# Reading a nanobody interface with UPF0235 protein H0921_06575

The nanobody covers a surface of strand, helix and neighbouring loops on its target, UPF0235 protein H0921_06575 from Gemmataceae. Initially, its CDR2 loop lies along the strand, while framework and CDR3 side chains gather around a helical phenylalanine. Every verdict on binding comes from a computed assessment of a computed structure, with nothing measured.

Target: MTTLTVHNHPEGVVVEIWVQPRAKQNAFLGIHDGKWRIALTAPAQQGRANAALMAFLAEWLHLRRSQIVLLRGQTHRHKTLLLRDVTENQLRQHLRSLFSEGE

Starting binder: QVQLQESGGGLVQAGGSLRLSCTASGRTSDIVAMGWFRQAPGKDREFVAAIFWITGSTDNAGSVKGRFTISRDNAKNTVYLQMNSLKPEDTAVYYCAAYTPGPARPGRLRPYWGQGTQVTVSS

A model of the two together, with the target as the first chain:
């Protein structure tokens, strides 16, 4: 991703996310305006969308749930998450492999 | 079901430019991203570039960075690859890909492939 936006943190990296709820399928939609755009089938209600987001990221990025911390946006579509014990380079490599793994 | 039609391939001299196009039809509402791969004779198919459909964010292989630009026209369901400063090493069959969410695992993508278009760069 030529426009990947992450921020360094002593415990890992911070990512800004825009959640698109009530989608047909869960999917990473790329990055727009510095935010990861993520579609979730879950409804917009905070508890359900947040749980779905955590589960999606854990599975997609191969992280434990304890590594994913919601810092801001408990009730908003714009969420700020800390990914513990993750480096920016690891995320860039994962995102670059997205299309080669589709085979 | 997604069908892909590539165009724009051909013969060009080194240093020249070509623009590839690929138009998607069928169940296009599920497309998350489109992109280009290439395969030279005797080599594995390699990633060239991709663009996410909704956000417009892009990813390019290092070998083409600064020379190739991927873009899209959402209204026409069409992705483009502008290829500048072409080298003989860019000679390959170029395949369009369209990606939908995969059936098995979250975040995985399922590709649909075009038939390919030949690009030949002569010295």
């Amino acid at each position: 991703m030529t426009t990947l936006t992450v921020h360094n943190h002593p415990e890992g990296v911070v990512v800004e996310i825009w959640v698109q709820p009530r989608a047909k399928q869960n999917a990473f939609l790329g990055i727009h305006d510095g935010k990861w755009r993520i579609a979730l089938t879950a409804p917009a209600q905070q508890g359900r969308a947040n749980a779905a987001l955590m589960a999606f990221l854990a599975e997609w990025l191969h992280l434990r749930r304890s590594q994913i911390v919601l810092l801001r946006g408990q009730t908003h579509r714009h969420k700020t998450l800390l990914l513990r014990d993750v480096t920016e380079n690891q995320l860039r490599q994962h995102l670059r492999s997205l299309f080669s793994e589709g085979e | 079901q997604v069908q892909l039609q590539e165009s724009g391939g051909g013969l060009v001299q080194a240093g020249g430019s070509l623009r590839l196009s690929c138009t998607a039809s069928g169940r296009t509402s599920d497309i998350v991203a489109m992109g280009w791969f290439r395969q030279a004779p005797g080599k594995d198919r390699e990633f060239v570039a991709a663009i996410f459909w909704i956000t417009g964010s892009t990813d390019n292989a290092g070998s083409v960075k600064g020379r190739f630009t991927i873009s899209r026209d959402n209204a026409k369901n069409t992705v483009y690859l502008q290829m500048n400063s072409l080298k003989p090493e860019d000679t390959a069959v170029y395949y369009c890909a369209a990606y939908t969410p995969g059936p098995a695992r979250p975040g995985r993508l399922r590709p649909y492939w075009g038939q390919g278009t030949q690009v030949t760069v002569s010295s």

Numbering is sequential along each chain, rather than following an antibody scheme. Substitutions are always in the binder, and each mutant is compared with the parent, the best design so far.

## Mutant 1

Q: What does glutamine in place of Thr55 do in CDR2?

A: It brings a large predicted loss. Threonine hydrogen-bonds to the backbone of target Leu29 and rests against Leu29, Gly30, His32 and Arg37. The mutant has no reliable placement, perhaps because glutamine's polar group extends too far to make that close bond.

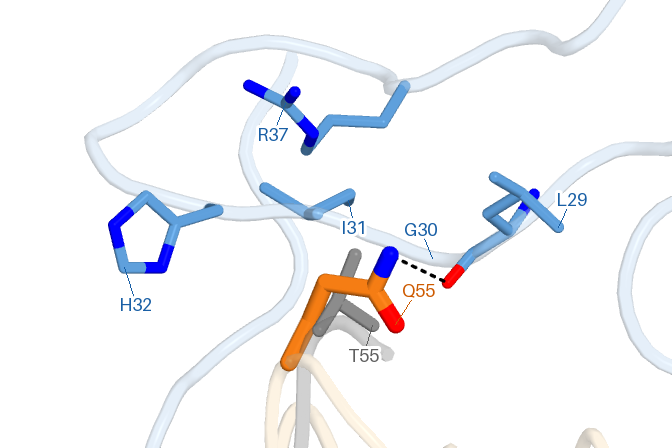
Glutamine (orange) in place of Thr55 (gray), with target Leu29 to His32 and Arg37 (blue). Each close-up shows one of several predicted models, with close polar atoms joined by dashes; the description keeps to bonds found in a majority of the models.

## Mutant 2

Q: How does arginine in place of Leu109, in CDR3, fare?

A: It is predicted to impair binding. Leucine lies against target Leu98 and Phe99, whereas arginine only grazes Leu98, Glu101 and Gly102. A charged group probably suits this hydrophobic patch poorly.

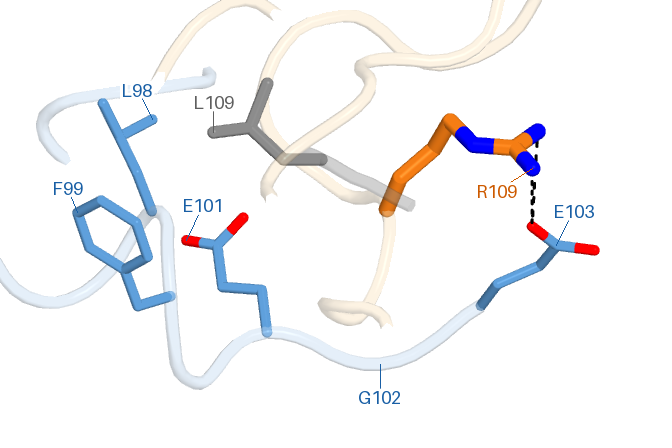
Arginine in place of Leu109, near target Leu98, Phe99 and Glu101 to Glu103.

## Mutant 3

Q: What follows from arginine in place of Ser57, in CDR2?

A: The modelled interface deteriorates sharply. Serine touches target Ile31 and hydrogen-bonds to its backbone. With arginine, the binder's position becomes uncertain, suggesting little room for a long side chain beside the strand.

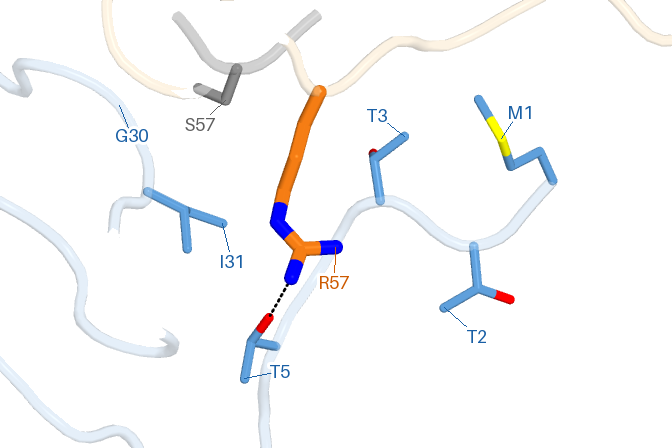
Arginine in place of Ser57, near target Met1 to Thr3, Gly30 and Ile31.

## Mutant 4

Q: What is the effect of leucine in place of Phe52, in CDR2?

A: It is predicted to be very harmful. Phenylalanine spans strand and helix, contacting target Met1, Phe28, Leu29, Gly30, Leu98 and Phe99. No dependable complex emerges with leucine, which is hydrophobic but may be too small to bridge them.

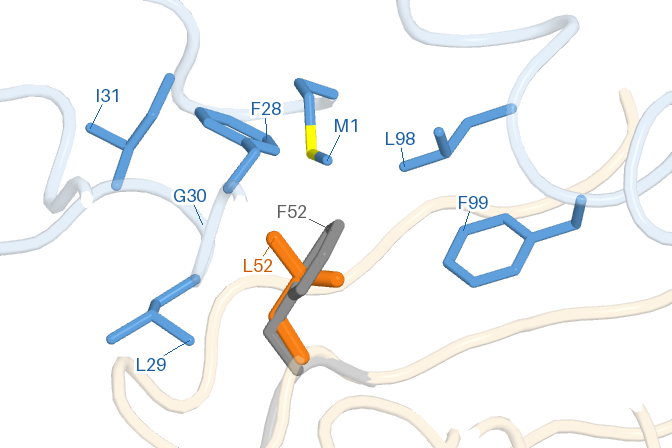
Leucine in place of Phe52, overlaid on the parent's pose, near target Phe28 to Ile31, Leu98 and Phe99.

## Mutant 5

Q: What about threonine in place of Val32, in CDR1?

A: Predicted binding is essentially unchanged. Valine only brushes target Ala27, Phe28 and Leu29, and the similarly shaped threonine brushes the last two. Such marginal contact seems to tolerate a hydroxyl.

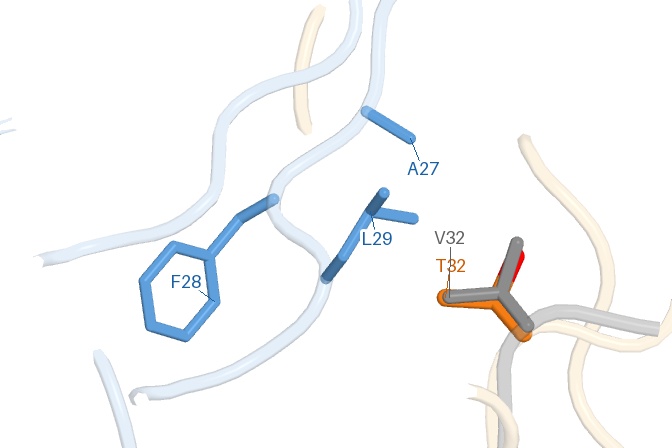
Threonine in place of Val32, beside target Ala27, Phe28 and Leu29.

## Mutant 6

Q: How does CDR3 respond to leucine in place of Arg108?

A: The substitution is predicted to be harmless. Arginine scarcely reaches target Glu101, and leucine makes no lasting contact, so there is apparently little to lose in this parent. The starting design stays.

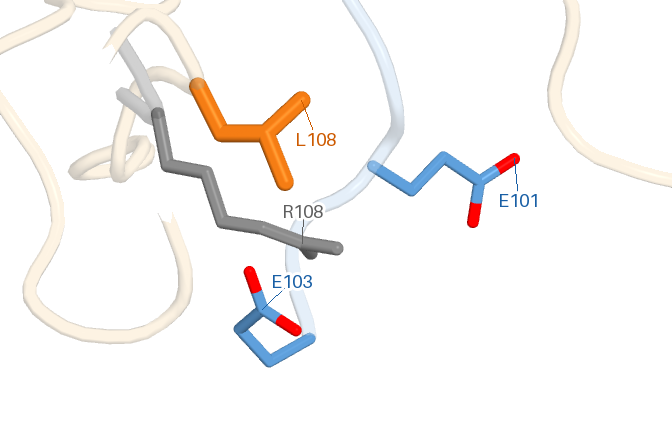
Leucine in place of Arg108, near target Glu101 and Glu103.

## Mutant 7

Q: What comes of arginine in place of Gly102, in CDR3?

A: The modelled interface improves, and this mutant becomes the parent. Neither residue contacts the target consistently, so direct contacts do not explain the result. Binder Gly107 gains a backbone hydrogen bond to target Trp60, possibly because replacing a flexible glycine reshapes the loop.

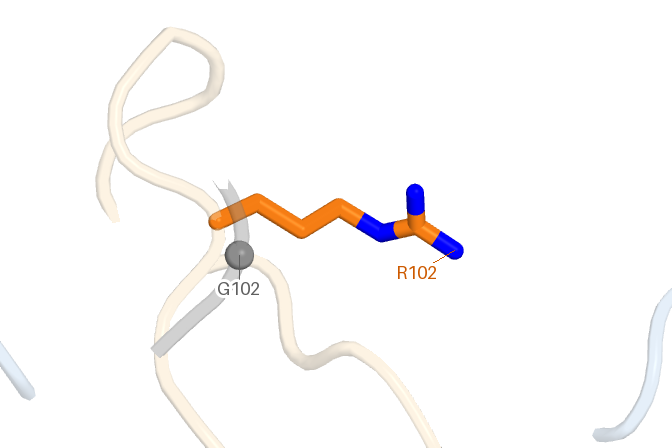
Arginine in place of Gly102, with no target residue close enough to show.

## Mutant 8

Q: With Arg102 present, what does asparagine in place of Arg108 do?

A: There is no clear predicted change. Arg108 now hydrogen-bonds to target His62, while the shorter asparagine just skims Trp60. Binder Pro106 shifts from target Phe56 and Glu59 to Asn26. The His62 bond appears dispensable here.

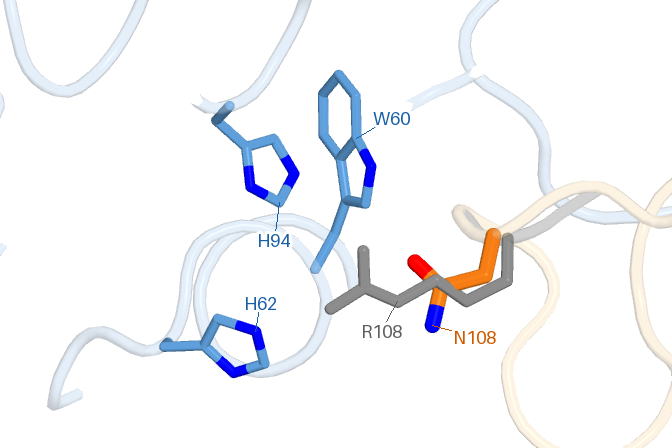
Asparagine in place of Arg108, near target Trp60, His62 and His94.

## Mutant 9

Q: How does histidine in place of Phe52 perform?

A: The predicted loss is large. Phenylalanine's contacts across the target's strand and helix give way to an unresolved binding position. Histidine is aromatic, but probably too small and polar for this hydrophobic site.

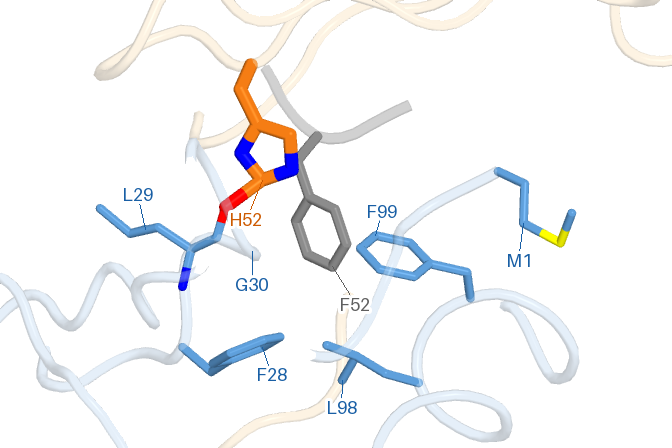
Histidine in place of Phe52, near target Met1, Phe28 to Gly30, Leu98 and Phe99.

## Mutant 10

Q: What happens with alanine in place of Gly107, in CDR3?

A: The modelled interface holds about level. Glycine's backbone bond to target Trp60 is exchanged for alanine's packing against Phe56, Glu59 and Trp60, while binder Leu109 loses touch with target Phe99. These shifts may cancel, and Gly107 stays.

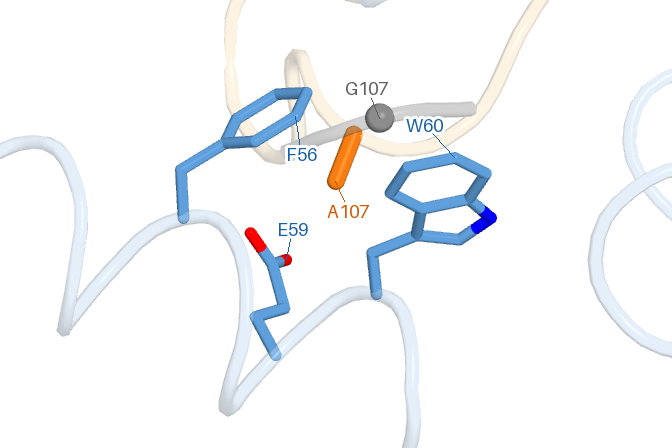
Alanine in place of Gly107, beside target Phe56, Glu59 and Trp60.

## Mutant 11

Q: How does leucine in place of Phe52 fare in the Arg102 parent?

A: Again it is predicted to impair binding severely. No trustworthy pose remains once the ring spanning the target's strand, Leu98 and Phe99 is gone. Arg102 does not appear to compensate.

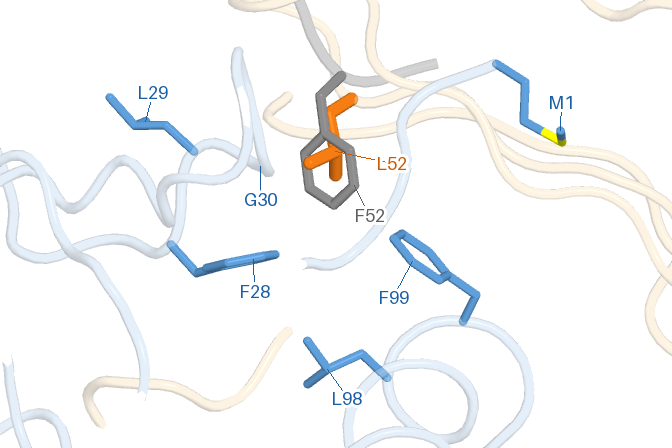
Leucine in place of Phe52, near target Met1, Phe28 to Gly30, Leu98 and Phe99.

## Mutant 12

Q: What does tryptophan in place of Phe52 bring?

A: A predicted gain, making this mutant the parent. Tryptophan gives up target Met1 but keeps Phe28, Leu29, Gly30, Leu98 and Phe99. Binder Thr55 adds a hydrogen bond to the backbone of target Ile31, and binder Phe47 and Ser57 reach target Arg96 and Thr3, respectively. The broader ring plausibly fills the space between strand and helix better than phenylalanine, leucine or histidine.

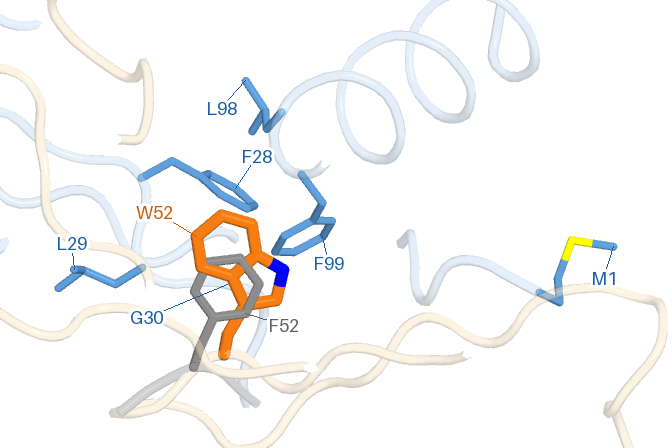
Tryptophan in place of Phe52, near target Met1, Phe28 to Gly30, Leu98 and Phe99.

## Mutant 13

Q: What results from threonine in place of Leu109?

A: The modelled interface deteriorates greatly. Threonine touches target Leu98 and Glu101 and hydrogen-bonds to the Leu98 backbone, but lacks leucine's contact with Phe99. Binder Thr55 also loses its bond to target Ile31. As with arginine, polar chemistry seems a poor exchange for hydrophobic cover.

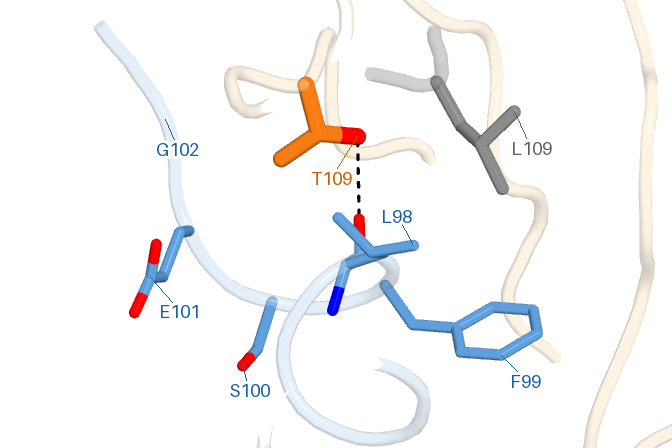
Threonine in place of Leu109, beside target Leu98 to Gly102.

## Mutant 14

Q: What is the effect of isoleucine in place of Val32?

A: It is predicted to be neutral. Both side chains rest on target Leu29, so the extra carbon apparently adds little. Binder Thr55 and Thr58 lose hydrogen bonds to target Ile31 and Thr3, respectively, without evident cost.

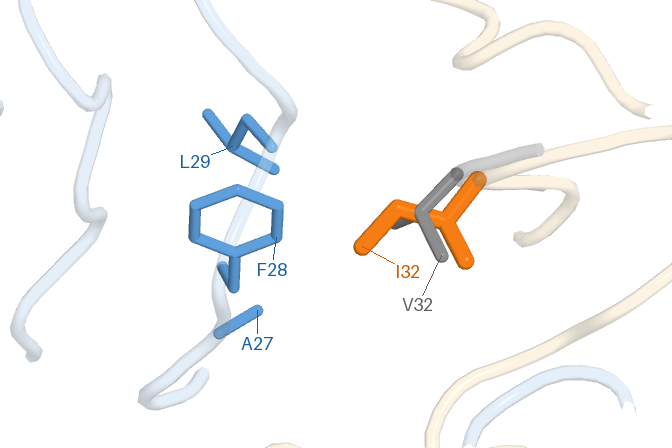
Isoleucine in place of Val32, beside target Ala27, Phe28 and Leu29.

## Mutant 15

Q: What about isoleucine in place of Arg108?

A: This is predicted to be harmful. In this parent, arginine hydrogen-bonds to target His62 and the Trp60 backbone and forms a salt bridge with Glu101. Isoleucine makes no persistent contact. Arginine was less engaged when leucine and asparagine were tolerated, so its value may depend on the parent.

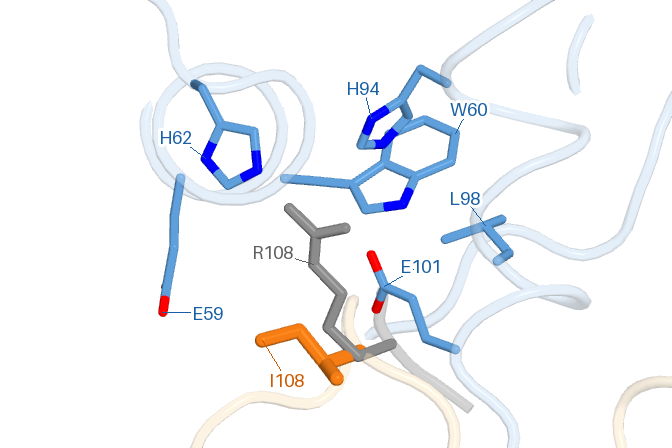
Isoleucine in place of Arg108, near target Trp60, His62 and Glu101.

## Mutant 16

Q: How does isoleucine in place of Thr55 turn out?

A: A large predicted loss follows. Isoleucine still touches target Gly30, Ile31 and His32, but loses Leu29, Arg37 and threonine's hydrogen bonds to the Leu29 and Ile31 backbone. Together with the glutamine result, this suggests that the strand needs a hydroxyl on a short side chain.

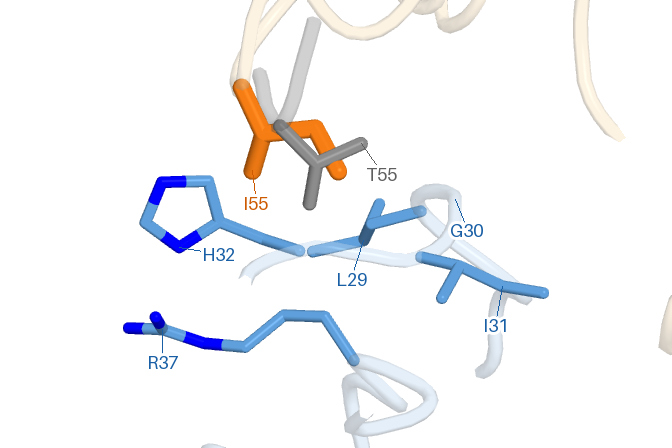
Isoleucine in place of Thr55, beside target Leu29 to His32 and Arg37.

## Mutant 17

Q: What does leucine in place of Thr58 do in CDR2?

A: Predicted binding stays much the same, and the parent is kept. Both residues hydrogen-bond to target Thr3 through their own backbone, which probably explains why the side chain matters little.

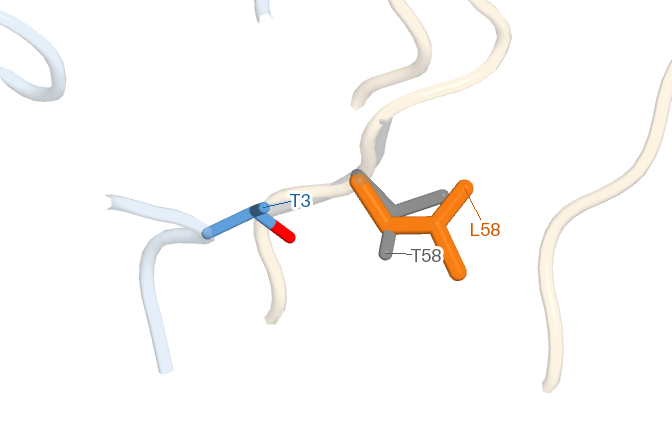
Leucine in place of Thr58, beside target Thr3.

## The resulting design

The best design is mutant 12, with arginine in place of Gly102 and tryptophan in place of Phe52. It shows a large predicted gain over the start, and its interface is confidently modelled.

Final binder: QVQLQESGGGLVQAGGSLRLSCTASGRTSDIVAMGWFRQAPGKDREFVAAIWWITGSTDNAGSVKGRFTISRDNAKNTVYLQMNSLKPEDTAVYYCAAYTPRPARPGRLRPYWGQGTQVTVSS

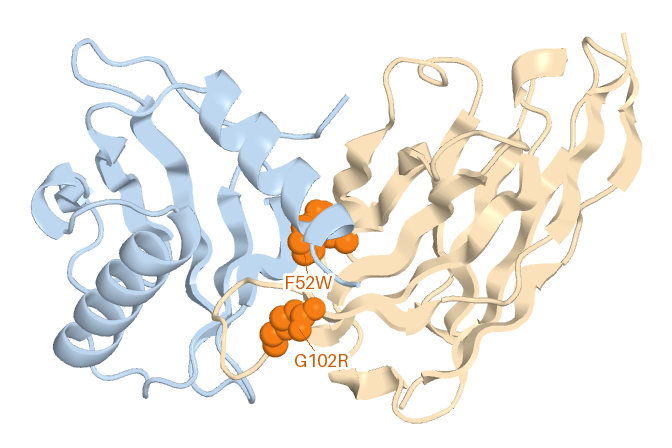
The final complex, with the target pale blue, the binder pale orange and the substituted side chains as orange spheres.

## What this target wants

The predictions favor hydrophobic cover over target Leu98 and Phe99: a large aromatic at binder position 52, preferably tryptophan, and leucine at 109. Along the target strand from Leu29 to Ile31, they favor binder Thr55 and Ser57, whose small hydroxyl side chains bond to the backbone.

In CDR3, they favor arginine at 102, apparently for an indirect effect, and at 108 once it engages target Trp60, His62 and Glu101. Binder positions 32, 58 and 107 tolerate the substitutions tried, without predicted benefit.

The models argue against a smaller side chain at 52, polar or charged ones at 109, and added bulk at 55 or 57.